Engineer: The target is a PadR family transcriptional regulator from a Candidatus Aminicenantes bacterium: MDRILTRAEEFLLLAVLKLGDNAYPVSIFDEIGKATGSSWTLGAIYFPLQRLEEKGLLTSVLGDPTSERGGKSRRYYRITGSGLEALSAARRAQDNMWHGVEWARTK

The starting design is a 68-residue minibinder: HPVDEAAFERELARVVREVQRIFGVSSEQDPNVLEGARFFRELVYKGGLPPKEAADIVLDFMELLARR

How does it sit?

Analyst: Its second helix and the following loop cover target L42, G43, Y46 and F47. Its third helix lies against target V26 and F29, with acidic side chains facing K72, R74 and R75. All structures and binding changes here are computed, without confirmation by measurement.

Engineer: Does D56→P/E63→D/R68→A weaken the hold? Binder D56 hydrogen-bonds to target S73, while E63 and R68 form salt bridges with target K72 and D30.

Analyst: Yes, the predicted hold is far weaker, with no reliable placement. Proline may disrupt the helix, though the other changes could contribute.

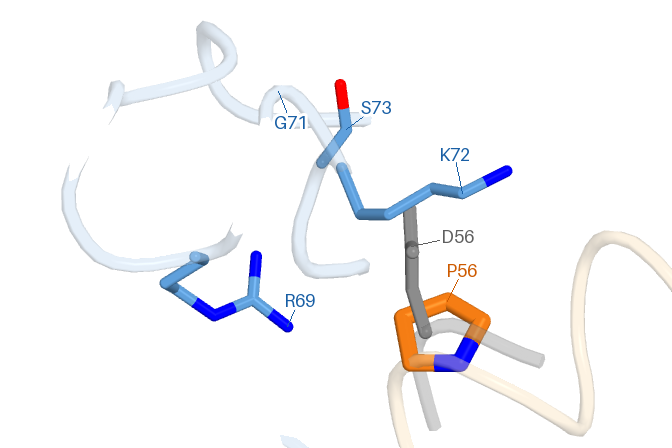
D56→P near target K72 and S73, with the old side chain gray, the new one orange and target residues blue. Only one of the repeated predictions is pictured each time, with dashes for its possible hydrogen bonds; the text goes by what most predictions agree on, which may be fewer bonds.

Engineer: What does L49→F/E63→L do to binding strength? L49 rests on target Y46, and E63 pairs with target K72.

Analyst: Predicted strength decreases. F49 reaches target Y46 and Q50, but L63 only grazes K72, and binder R68 loses its salt bridge. The lost charge pairs may outweigh the added packing.

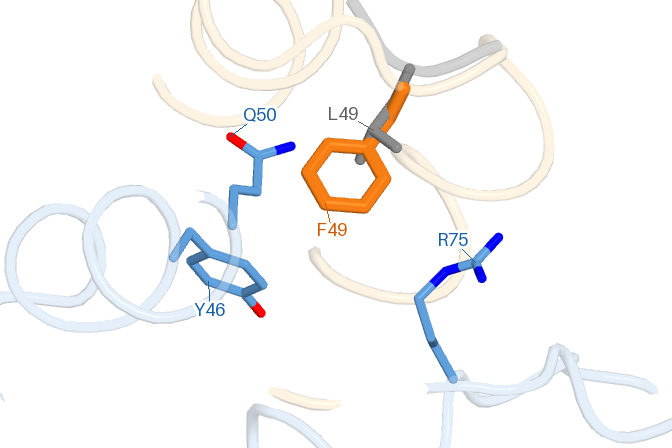
L49→F beside target Y46, Q50 and R75.

Engineer: Is D60→N worth synthesizing for tighter binding? D60 lies against target V26 and K72 and pairs with R74.

Analyst: No, it is expected to bind far worse, and its position becomes uncertain. Asparagine is similar in size but neutral, suggesting the charge matters.

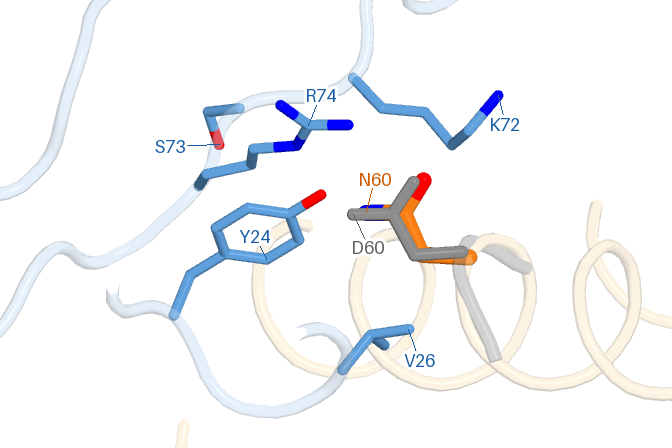
D60→N near target V26, K72 and R74.

Engineer: Does D56→N/I57→F/D60→N loosen the grip? The aspartates engage target S73 and R74, and I57 touches target Y46.

Analyst: Yes, the modelled grip is far looser, with no dependable arrangement. D60→N does that alone, so the other changes cannot be judged.

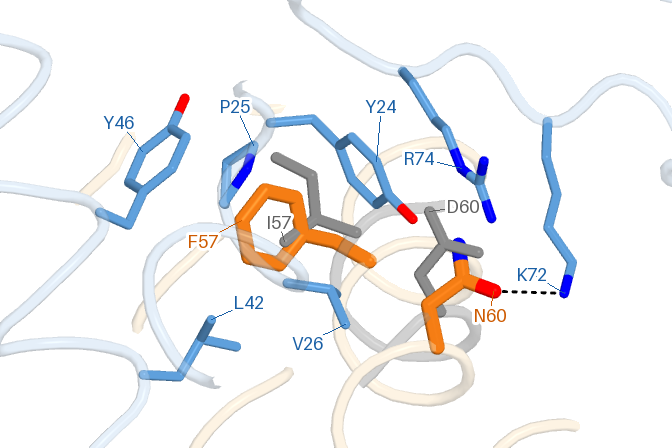
I57→F and D60→N near target V26, Y46 and R74.

Engineer: How does F39→W/D56→Q affect binding? F39 covers target L42 and G43; D56 touches target K72 and bonds to S73.

Analyst: Predicted binding strengthens, making this the working design. W39 keeps the same neighbors, while Q56 retains K72 but loses the hydrogen bonds. The larger ring may bury more surface, though neither change is isolated.

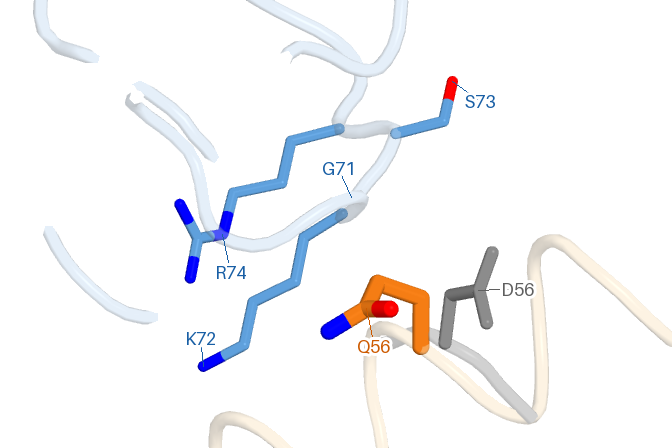
D56→Q beside target K72 and S73.

Engineer: Is W39→N/E53→R worth making? W39 sits on target L42 and G43, and E53 touches target L62 and pairs with R75.

Analyst: No, binding is predicted to be far worse, without a credible docking position. Losing the ring and facing R75 with a positive charge could both hurt.

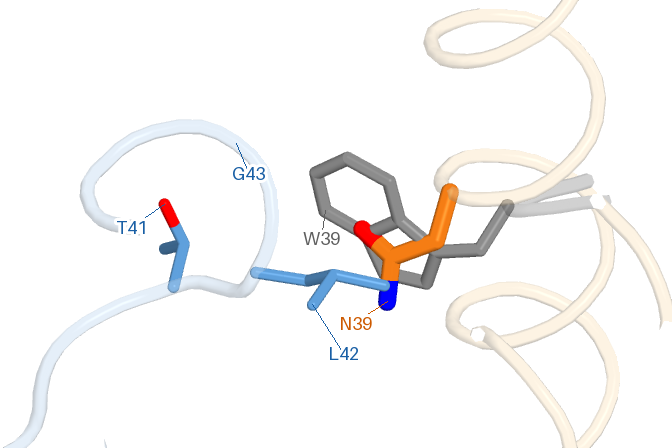
W39→N near target T41, L42 and G43.

Engineer: Does L49→P, at the loop contact with target Y46, reduce the hold?

Analyst: No, the computed hold becomes firmer, and this is now the working design. P49 still meets Y46; binder L43 gains target F47, while W39 leaves target G43. Proline may steady the loop while keeping a nonpolar contact.

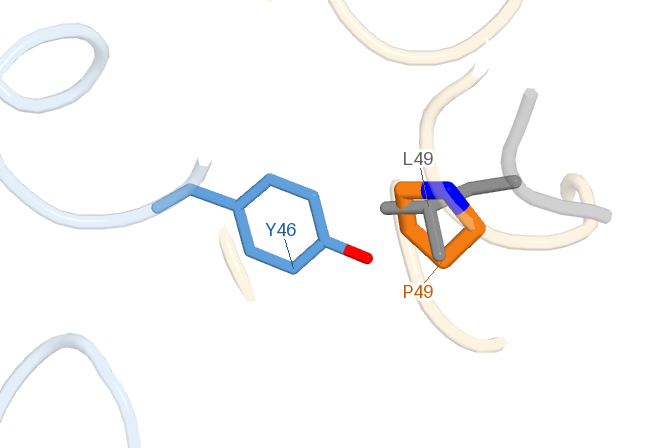
L49→P beside target Y46.

Engineer: What is the impact of K46→F/G48→P? Binder K46 leans on target F47, and G48 skims target Y46, F47 and Q50.

Analyst: Predicted strength falls. F46 finds no lasting partner and P48 makes only glancing contact. Binder L43 loses target F47, and binder G47 loses its backbone hydrogen bond to target Q50. The turn may need glycine's flexibility.

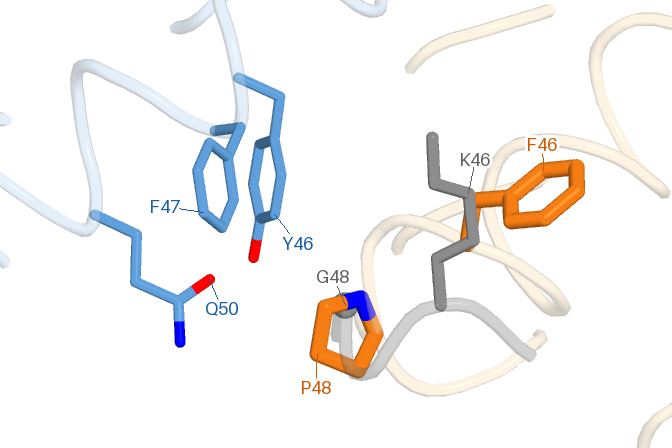
K46→F and G48→P near target Y46, F47 and Q50.

Engineer: Does P49→K merit synthesis? The proline rests against target Y46.

Analyst: No, it is expected to bind far worse, and no placement is trustworthy. Lysine may loosen the loop and bring positive charge too near target R75.

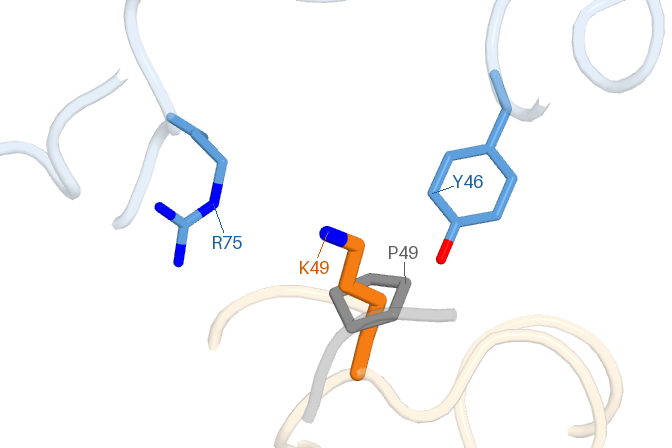
P49→K near target Y46 and R75.

Engineer: Does G36→A/Q56→D/F61→A weaken the hold? G36 has no regular partner, Q56 touches target K72 and S73, and F61 meets target F29 and L42.

Analyst: No, the predicted hold tightens, giving a new working design. D56 restores the S73 hydrogen bonds, A61 meets target V26 and L42, and binder L59 gains target K72. A36 stays off the interface but may stabilize its helix. The credit cannot be divided.

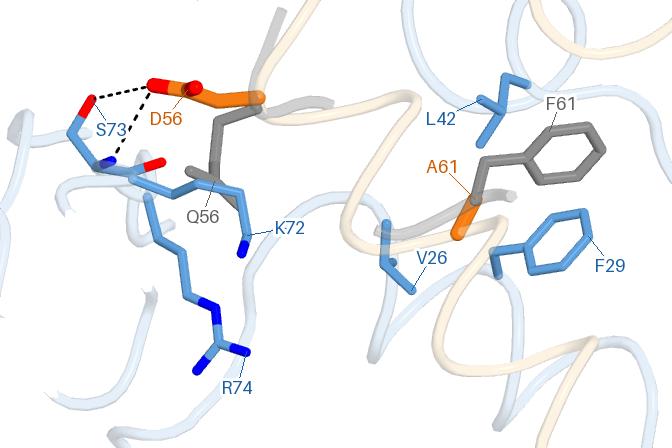
Q56→D and F61→A near target V26, F29, L42 and S73.

Engineer: How does P49→E/E53→D/R68→Q alter binding? The old residues contact target Y46, R75 and D30, respectively.

Analyst: Computed strength drops sharply. E49 takes over the R75 salt bridge, but D53 and Q68 hardly reach the target. Binder I57 loses target P25 and Y46, and D56 loses a bond to target S73. The new charge pair apparently cannot compensate.

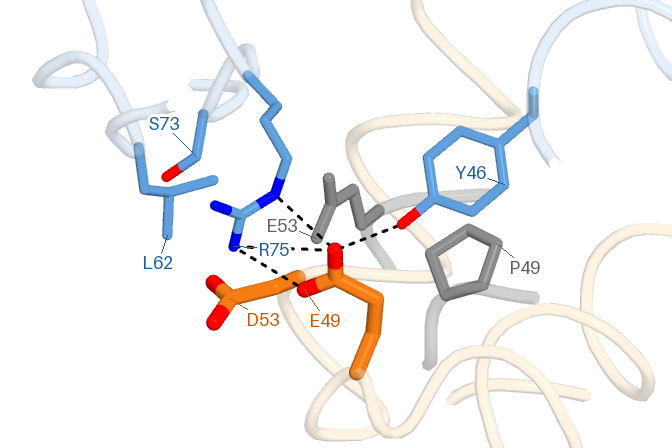
P49→E and E53→D near target Y46, S73 and R75.

Engineer: Is L43→K worth synthesizing? Binder L43 nestles against target Y46 and F47.

Analyst: No, predicted binding is far worse. K43 just brushes Y46, and binder I57, A61 and L64 each lose a hydrophobic partner. A charge probably fits poorly against these rings.

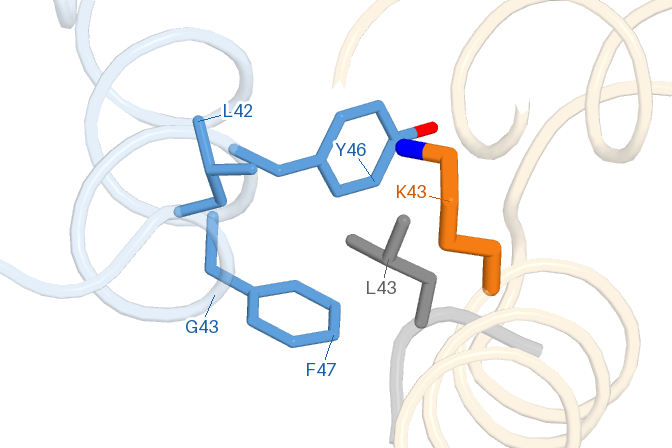
L43→K near target Y46 and F47.

Engineer: Does K46→R/V58→K/L65→A reduce the hold? K46 lies on target F47; V58 and L65 graze target L42 and F29.

Analyst: Yes, the modelled hold weakens. R46 scarcely meets F47, and K58 and A65 have no stable contact. Binder K52 gains a hydrogen bond to target G71, but contacts from binder G47, L59 and A61 are lost. The replaced hydrophobic residues may have supported the fold.

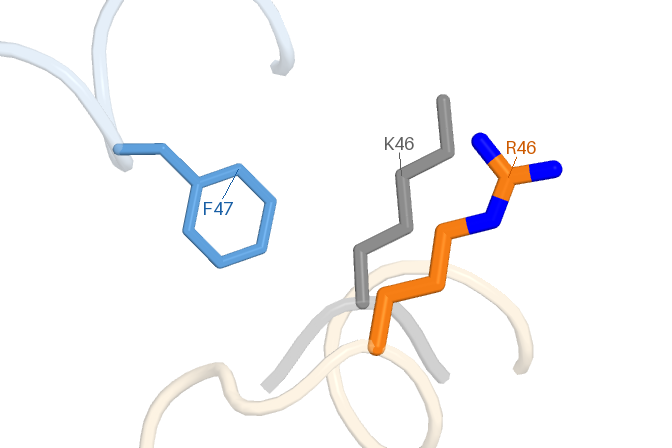
K46→R beside target F47.

Engineer: What effect does K52→A/D60→N have? K52 lightly touches target G71 and S73, and D60 pairs with target R74.

Analyst: Predicted strength falls steeply. A52 has no steady partner, and N60 keeps only target V26, although W39 gains target T41. The missing R74 salt bridge again looks responsible.

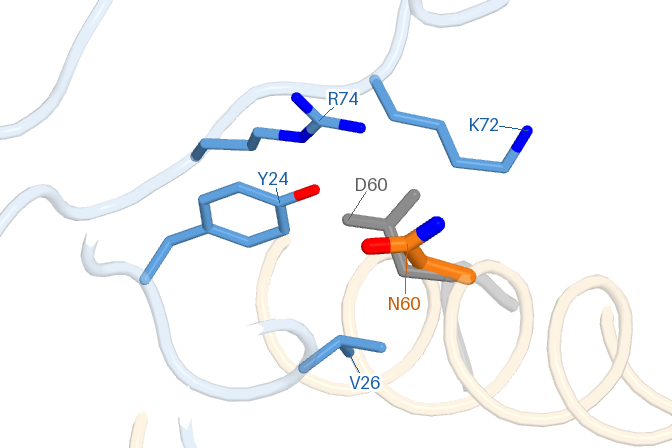
D60→N near target V26, K72 and R74.

Engineer: Is W39→F/P49→K/L64→Q worth making? W39 covers target F29 and L42, P49 meets Y46, and L64 spans V26, F29 and D30.

Analyst: No, it is expected to bind far worse. The binder shifts: F39 meets target L42, G43 and Y46, K49 skims Y46, and Q64 keeps only V26. Binder E35 gains contacts, but the links to target Q50 and R75 break. P49→K, damaging alone, could account for the decline.

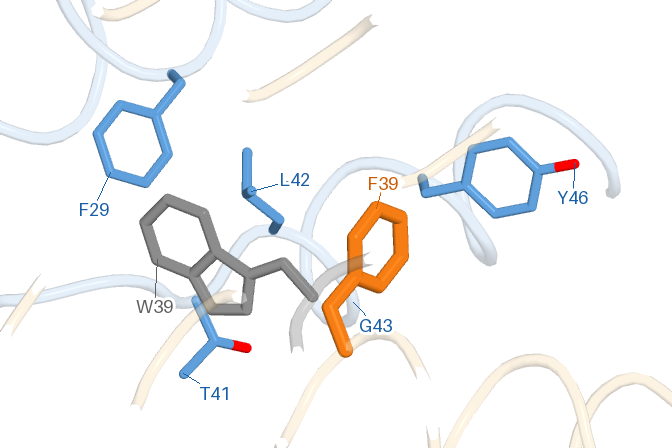
W39→F near target F29, L42, G43 and Y46.

Engineer: Does K46→R/A61→S loosen the grip? K46 touches target F47, and A61 touches target V26 and L42.

Analyst: Yes, the predicted grip weakens. R46 keeps F47, while S61 loses V26. A hydroxyl may suit this nonpolar patch poorly, though arginine could share the blame.

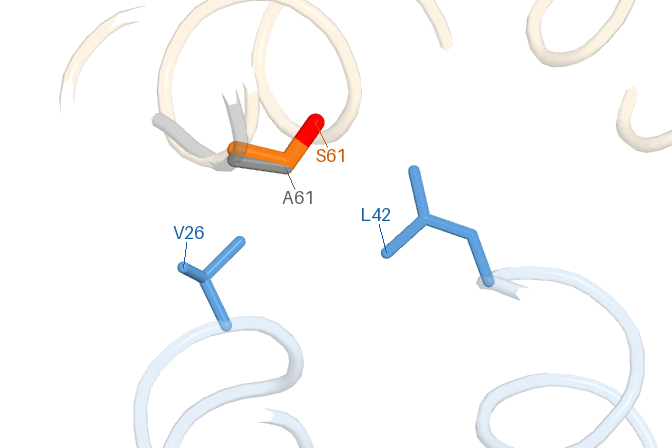
A61→S beside target V26 and L42.

Engineer: Which design comes out best?

Analyst: The one carrying G36→A/F39→W/L49→P/F61→A, with D56 restored. It has a confidently modelled interface and is predicted to bind far better than the start: HPVDEAAFERELARVVREVQRIFGVSSEQDPNVLEAARWFRELVYKGGPPPKEAADIVLDAMELLARR

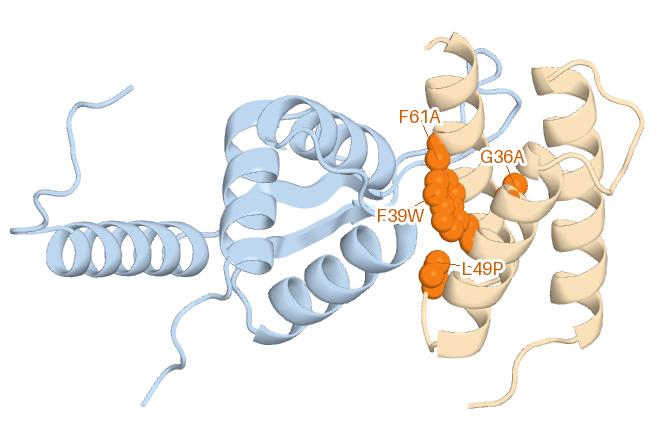
The final complex, with the target pale blue, the binder pale orange and side chains that differ from the start as orange spheres.

Engineer: What does this target want from a binder?

Analyst: The predictions favor a hydrophobic face bordered by acidic residues. Binder W39, L43, I57, A61 and L64 cover the target's V26, F29, L42, Y46 and F47. Proline suits binder position 49, beside a glycine turn that bonds to target Q50, while K46 rests on target F47.

Along the edge, binder D60 pairing with target R74 has the clearest support. Binder E53, D56, E63 and R68 meet target R75, S73, K72 and D30, respectively, though their changes are never isolated and glutamine appears tolerable at 56.

The predictions argue most directly against neutralizing binder D60 or placing lysine at 43 or 49. Combined changes also caution against proline at 48 or 56, positive charge at 53, and polar side chains at 39, 61 or 64.